Shaping a nanobody against a DUF1877 family protein

A tryptophan, the largest of the side chains, sits in a helix at the binding site of our target, a DUF1877 family protein from Cyanophyceae. What should a nanobody offer it and its neighbours?

The target sequence: MGTTIWVLSKSKMTEGDDLDHSALFYAVEMLDPICEKLGLVKLSSFLDWTDFNINMSEDEEFPDEDTLRDTTSWFSPSEALPMLRALREYVKNSESERKSLFEQGKEHLSEELIEDLEDCIAKVEQISADGDLFHFCVVM

The starting nanobody: QLQLVESGGGLVQAGGSLRLSCTASGSVYHMGWFRQGPGKEREFVASIDSVNGNTYYADSVKGRFTISRDNAKNTLYLQMNSLKSEDTAVYYCAAFTLSDDGMYVWGKGTRVTVSS

Backbone model:
Amino acid sequence: MGTTIWVLSKSKMTEGDDLDHSALFYAVEMLDPICEKLGLVKLSSFLDWTDFNINMSEDEEFPDEDTLRDTTSWFSPSEALPMLRALREYVKNSESERKSLFEQGKEHLSEELIEDLEDCIAKVEQISADGDLFHFCVVM
Amino acid sequence: QLQLVESGGGLVQAGGSLRLSCTASGSVYHMGWFRQGPGKEREFVASIDSVNGNTYYADSVKGRFTISRDNAKNTLYLQMNSLKSEDTAVYYCAAFTLSDDGMYVWGKGTRVTVSS
């Protein structure tokens, strides 16, 4: 039962397959300092914790999609894409750097990190082409 | 094992203020406050991202409650202003951490009673 992130668009919310990006989520804590070092906006700036907070609640009233869309934060792809692309190149440059982003015993996630970044970039690029907004939804 | 220690609850008149505190014994990723009123389900109140400090609020408390964190003291705060009788509840601190395989930890709760 791992926590993960999904790429949501404001207009469509989720779409398609391969929604989970768990390796990317677990690397956020270590990637944010790298963003700062590179002079880029932090990855964590684009996380939305609304779904996570609801799932931690015992409240049986579940917001519908329109309510979630209207009460969460949405971001322009242009704010995130330079950072995502820079992180992709950073993690591809060195296997040892990539593995160091994970706790001992979880280094096997380092290859999944590349796949997660590439998929997130592709999804955010498509959202940009659609003229839409996005966020990374934290999902339990 | 991560432990959360809450304090600050008590009895207060409507319109008054209280400040809740929650100190974590270790590294945490996301922290928040939840509450359970008499005869009600536990509901989200406010949370803060430990990485960049982004905050989230339930609609019922926006503009009245402020969540904050003191990283040096590893302590989460909830400043509650303009309290209403509807805010009467046991308030729970909760935290998510990656260090114990991504587990959730709950405090024991602190009681807030708002009298008319």

That tryptophan is target Trp49. Numbering runs sequentially along each chain, without an antibody scheme, and every change is made in the binder and compared with the running best. All structures, and all judgments of whether binding rises, falls or holds, are computed rather than measured.

Variant 1. With Asn52Leu/Tyr104Phe, does the binder become less sticky toward the target? Prediction: yes, less sticky. In the starting design, binder Asn52 hydrogen-bonds to the backbone of target Ser44, and binder Tyr104 rests against target Phe52 and Met56. Both changes remove polar groups, but the variant cannot be placed reliably on the target, so we cannot say which is responsible.

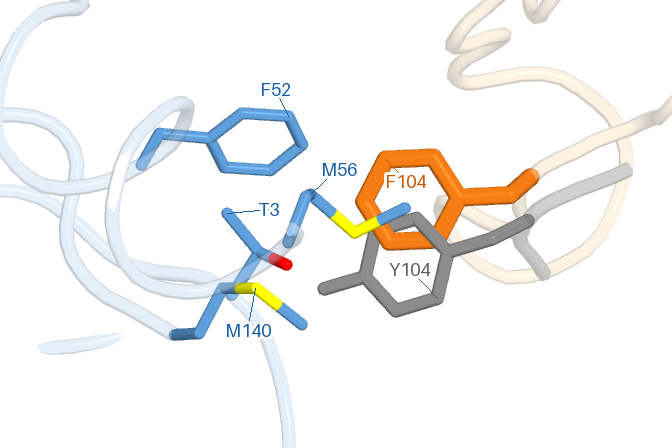
Tyr104Phe, with the old side chain gray, the new one orange, and target residues including Phe52 and Met56 blue. Here and below, any dashes link polar atoms that lie close in one sampled model; only those that persist from model to model count as bonds in the text.

Variant 2. Does Tyr29Ala/Phe96Arg enhance binding? Prediction: no, it reduces binding. Binder Tyr29 lies against target Phe25, Val28, Glu29 and Trp49, and binder Phe96 against target Thr3, Phe25 and Phe52. No dependable complex emerges for the variant. Removing one ring and replacing another with a charge probably suits this largely hydrophobic surface poorly.

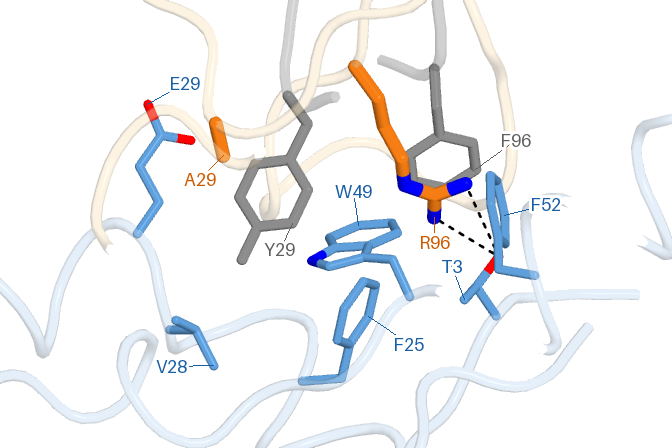
Tyr29Ala/Phe96Arg with target Phe25, Val28, Trp49 and Phe52.

Variant 3. Does Phe96Val help or hurt? Prediction: it helps greatly. Valine gives up the ring's contacts with target Thr3 and Phe25, keeps Phe52 and reaches Trp49. Elsewhere, the backbone of binder Asp101 now hydrogen-bonds to target Thr3, and binder Val51 meets target Lys42. A compact hydrophobic residue seems to let the loop settle better. We carry this change forward.

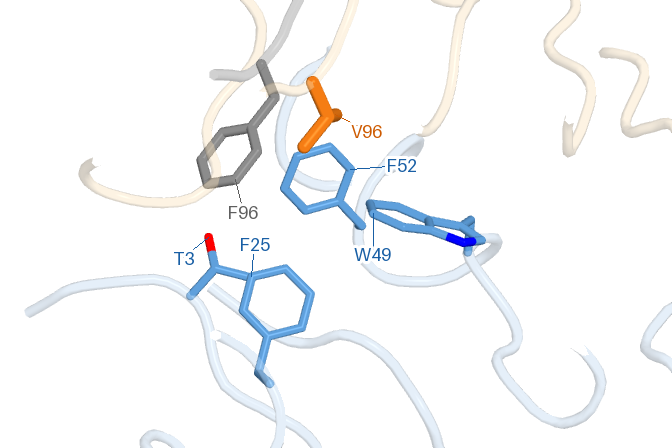
Phe96Val among target Thr3, Phe25, Trp49 and Phe52.

Variant 4. Is His30Val/Leu98Phe the better binder here? Prediction: no, far worse. Binder Val30 touches target Trp49, as histidine does, while binder Phe98 adds target Val28 and Trp49 to leucine's contacts with Phe25 and Glu29. The binder shifts, and its Arg42 loses a hydrogen bond to the backbone of target Met56. This pair alone cannot tell us which change is costly.

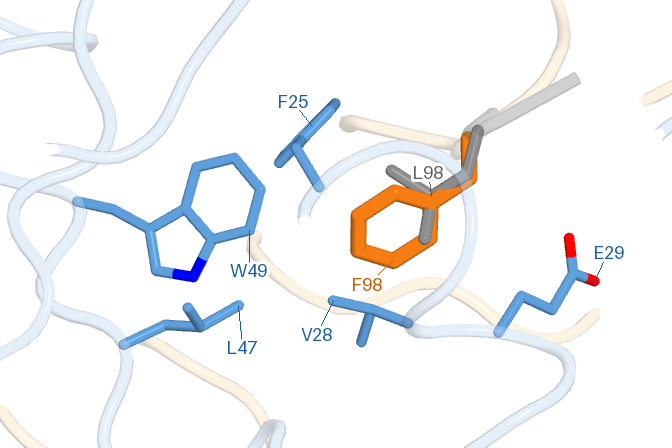
Leu98Phe beside target Phe25, Val28, Glu29 and Trp49.

Variant 5. Does Ser47Tyr/Val51Thr make the binder less sticky? Prediction: yes, far less sticky. In the running best, binder Ser47 hydrogen-bonds to target Asn53, and binder Val51 leans on target Lys42. Tyrosine may be too bulky for serine's place, and threonine makes a nonpolar side chain polar, but without a trustworthy structure either explanation is conjecture.

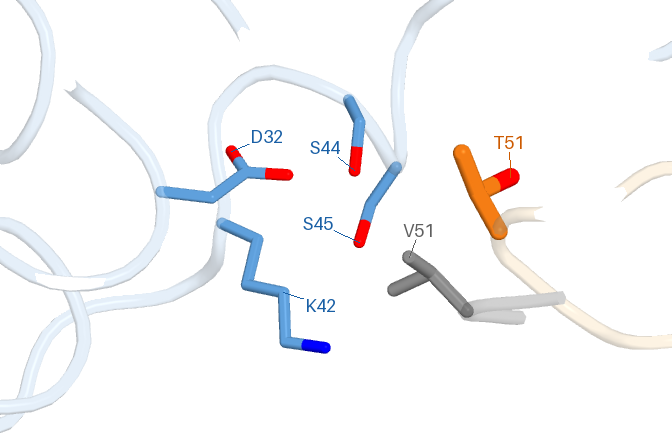
Val51Thr near target Asp32, Lys42 and Ser44.

Variant 6. Does His30Leu/Leu98Phe enhance binding? Prediction: yes, it enhances binding. The binder shifts, and its Leu30 touches target Phe52 as well as Trp49. Binder Phe98 spreads across target Phe25, Tyr26, Val28, Glu29, Leu47 and Trp49. Only position 30 differs from variant 4, so leucine is favored over valine there, perhaps for its longer reach. Both changes join the running best.

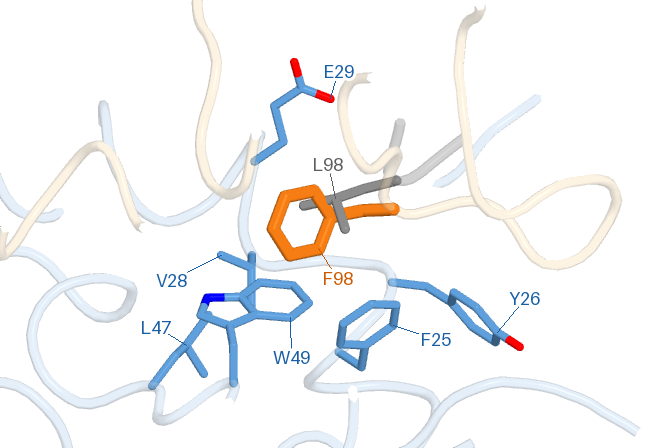
Leu98Phe with target Phe25, Tyr26, Leu47 and Trp49.

Variant 7. Does Ser99Gly help or hurt? Prediction: it hurts. Binder Ser99 only grazes target Tyr26 and Glu103, and glycine keeps just the faint contact with Tyr26. Farther off, binder Asp59 loses its contacts with target Asp59. The local contacts explain little, although glycine may make the loop too flexible.

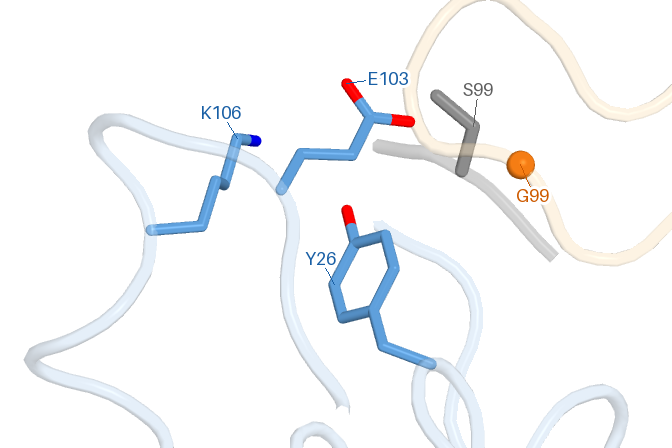
Ser99Gly near target Tyr26, Glu103 and Lys106.

Variant 8. Is Val96Leu the better binder? Prediction: no, far worse. Leucine touches target Trp49 and Phe52 just as valine does, but the binder moves, separating its Phe44 from target Met56 and breaking the hydrogen bond from its Asn54 to target Ser73. With phenylalanine also trailing valine, space at position 96 appears tight.

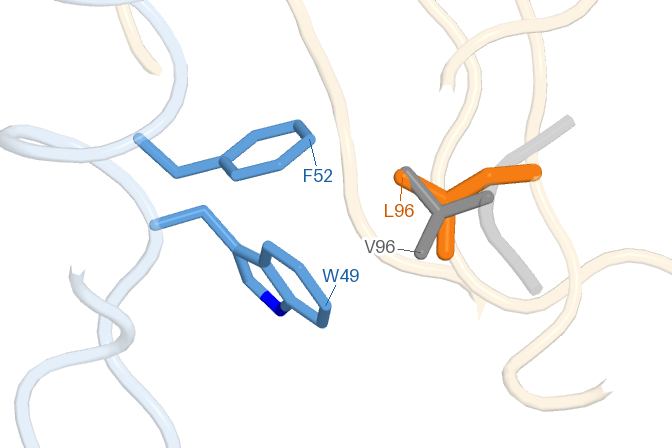
Val96Leu beside target Trp49 and Phe52.

Variant 9. With Ser50Trp/Asp100Pro, does the binder become less sticky? Prediction: no, it becomes stickier. Binder Asp100 touches target Tyr26 and forms a salt bridge with target Lys106. Proline gives up the bridge but rests against both residues, and may stiffen the loop. Neither residue at binder position 50 makes lasting contact with the target, though that does not prove proline deserves the credit. We keep both changes.

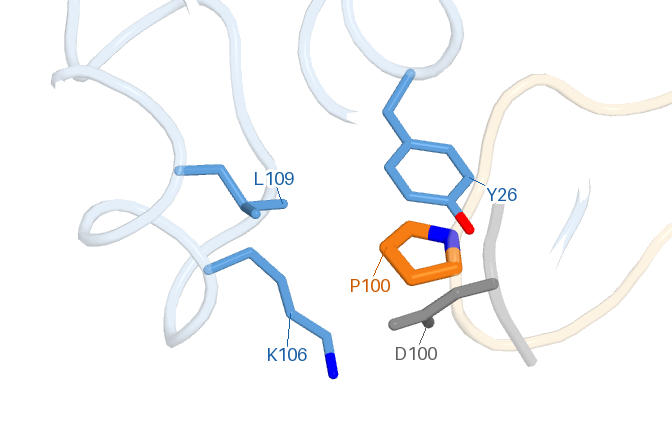
Asp100Pro with target Tyr26, Lys106 and Leu109.

Variant 10. Does Tyr56Thr enhance binding? Prediction: no, it sharply reduces binding. Binder Tyr56 hydrogen-bonds to target Thr50 and lies against both Thr50 and Asn53, whereas threonine reaches only Asn53. A new salt bridge from binder Lys62 to target Glu60 apparently cannot make up for the missing ring.

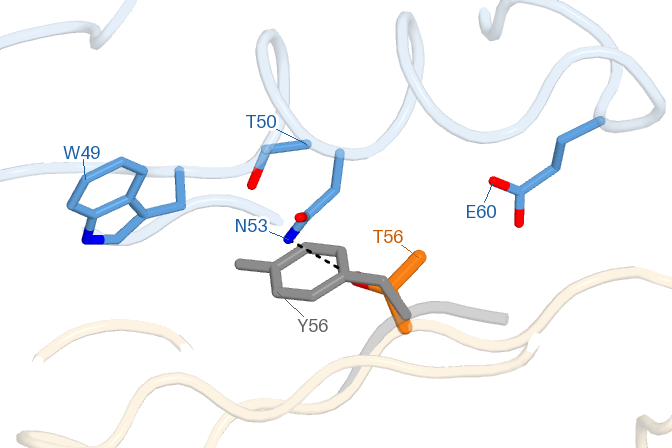
Tyr56Thr near target Thr50, Asn53 and Glu60.

Variant 11. Does Asp49Leu/Ser99Tyr help or hurt? Prediction: it hurts badly. Binder Asp49 merely brushes target Leu47 and Trp49, while binder Ser99 now hydrogen-bonds to target Glu103 in the running best. Tyrosine could crowd that spot, but the variant's placement is too uncertain to show this, and the two effects cannot be separated.

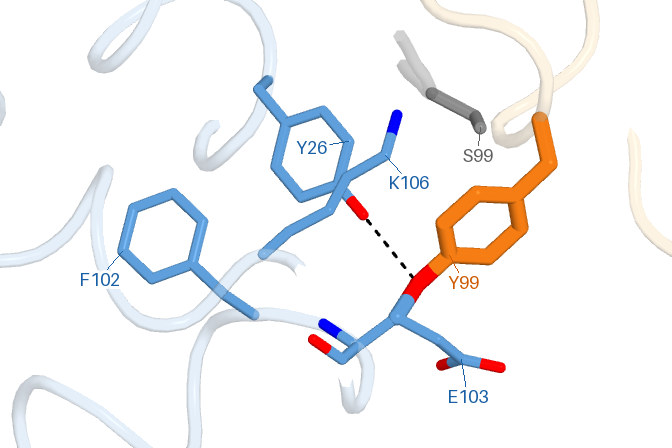
Ser99Tyr among target Tyr26, Phe102, Glu103 and Lys106.

Variant 12. Is Tyr104Val the better binder here? Prediction: no, worse. The ring of binder Tyr104 covers target Phe52 and Met56, while valine holds no steady contact. Neighbouring binder Met103 also trades target Met140 for Thr3. Valine is probably too short to span this gap.

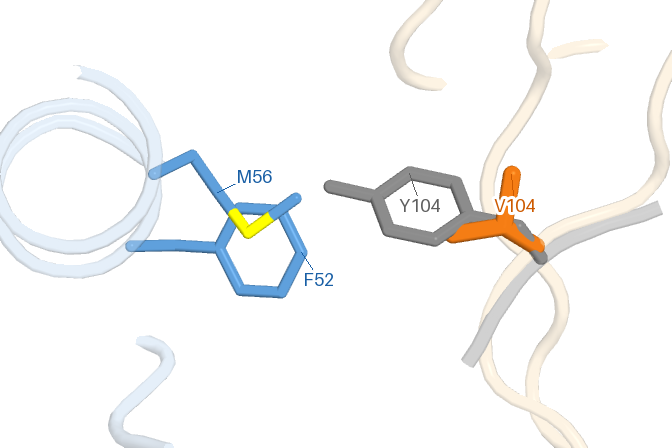
Tyr104Val beside target Phe52 and Met56.

Variant 13. Does Tyr56Phe/Met103Phe leave the binder less sticky? Prediction: no, about equally sticky. Binder Phe56 loses target Thr50, including the hydrogen bond, but keeps Asn53 and adds Ile54. Binder Phe103 meets target Phe52 and Met140, as methionine does. Set beside variant 10, this suggests that the ring at 56 matters more than its hydroxyl, unless the two changes offset each other. The running best stands.

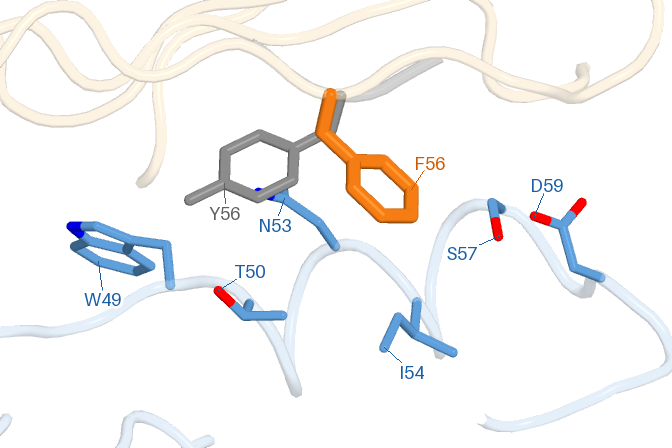
Tyr56Phe with target Thr50, Asn53 and Ile54.

Variant 14. Does Phe98Tyr enhance binding? Prediction: no, it greatly reduces binding. Both rings touch target Phe25, Tyr26, Val28, Glu29, Leu47 and Trp49, so the contacts do not explain the loss. One possibility is that the added hydroxyl must shed water without finding a hydrogen-bond partner.

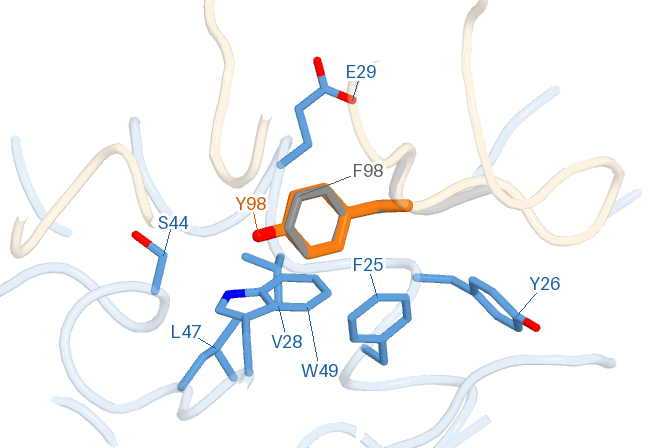
Phe98Tyr among target Phe25, Val28, Leu47 and Trp49.

Variant 15. Does Ser99Trp help or hurt? Prediction: it hurts a great deal. Tryptophan lies against target Glu103 and Lys106 but forfeits serine's hydrogen bond to Glu103, and binder Pro100 comes away from target Tyr26 and Lys106. The large ring seems to displace its neighbour, and such crowding would also fit variant 11.

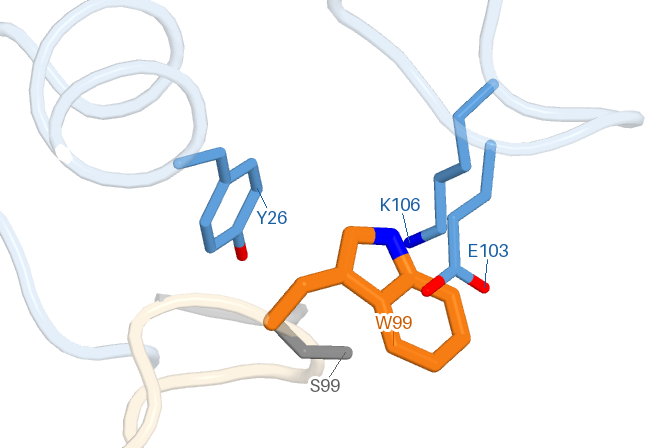
Ser99Trp near target Tyr26, Glu103 and Lys106.

Variant 16. Is Leu30Ile the better binder? Prediction: no, worse. Isoleucine keeps target Trp49 but exchanges Phe52 for Asn53, and binder Ser47 loses its hydrogen bond to that asparagine. Like valine in variant 4, isoleucine branches next to the backbone and misses target Phe52, so shape appears to matter here beyond hydrophobicity.

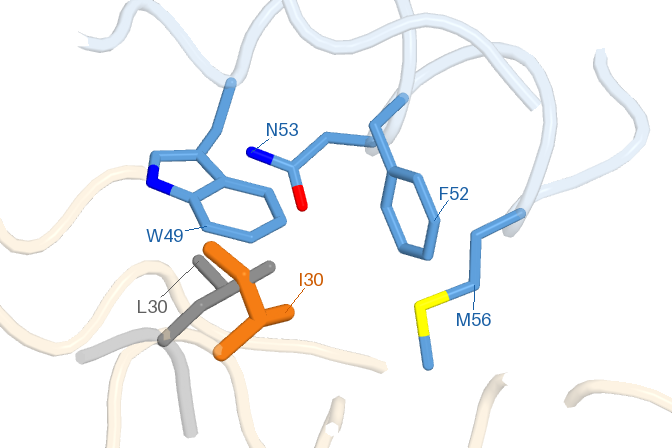
Leu30Ile with target Trp49, Phe52, Asn53 and Met56.

The best design overall is variant 9, which carries His30Leu/Ser50Trp/Phe96Val/Leu98Phe/Asp100Pro and is predicted to bind far better than the start.

Its sequence: QLQLVESGGGLVQAGGSLRLSCTASGSVYLMGWFRQGPGKEREFVASIDWVNGNTYYADSVKGRFTISRDNAKNTLYLQMNSLKSEDTAVYYCAAVTFSPDGMYVWGKGTRVTVSS

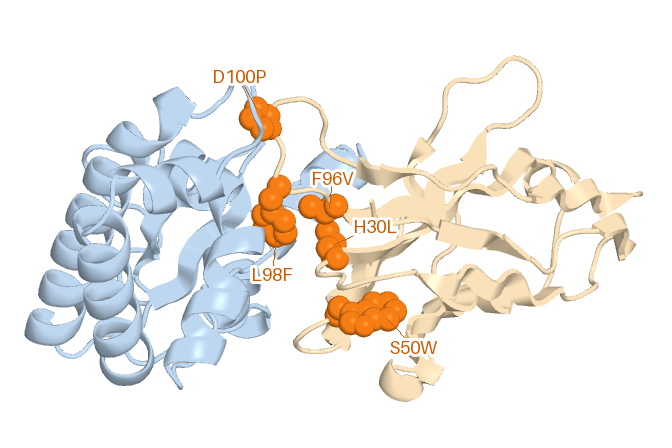
The whole final complex, with the target pale blue, the binder pale orange and the side chains that differ from the start as orange spheres.

So what does this target want? The predictions favor closely fitted hydrophobic side chains around target Trp49 and Phe52. On the binder, that means leucine at 30, a compact valine at 96, and phenylalanine at 98 reaching from target Trp49 to the helix bearing Phe25. They also favor aromatic rings at binder 56, against target Asn53, and at binder 104, where tyrosine covers target Phe52 and Met56.

Around that core, the best modelled complex keeps small polar side chains, with binder Ser47 and Ser99 hydrogen-bonding to target Asn53 and Glu103 respectively. Binder Pro100 lies against target Tyr26 and Lys106, though its predicted benefit is seen only together with binder Trp50.

The predictions disfavor branching next to the backbone at binder 30, side chains larger than valine at 96, a ring hydroxyl at 98, glycine or bulky rings at 99, and short side chains at 56 or 104.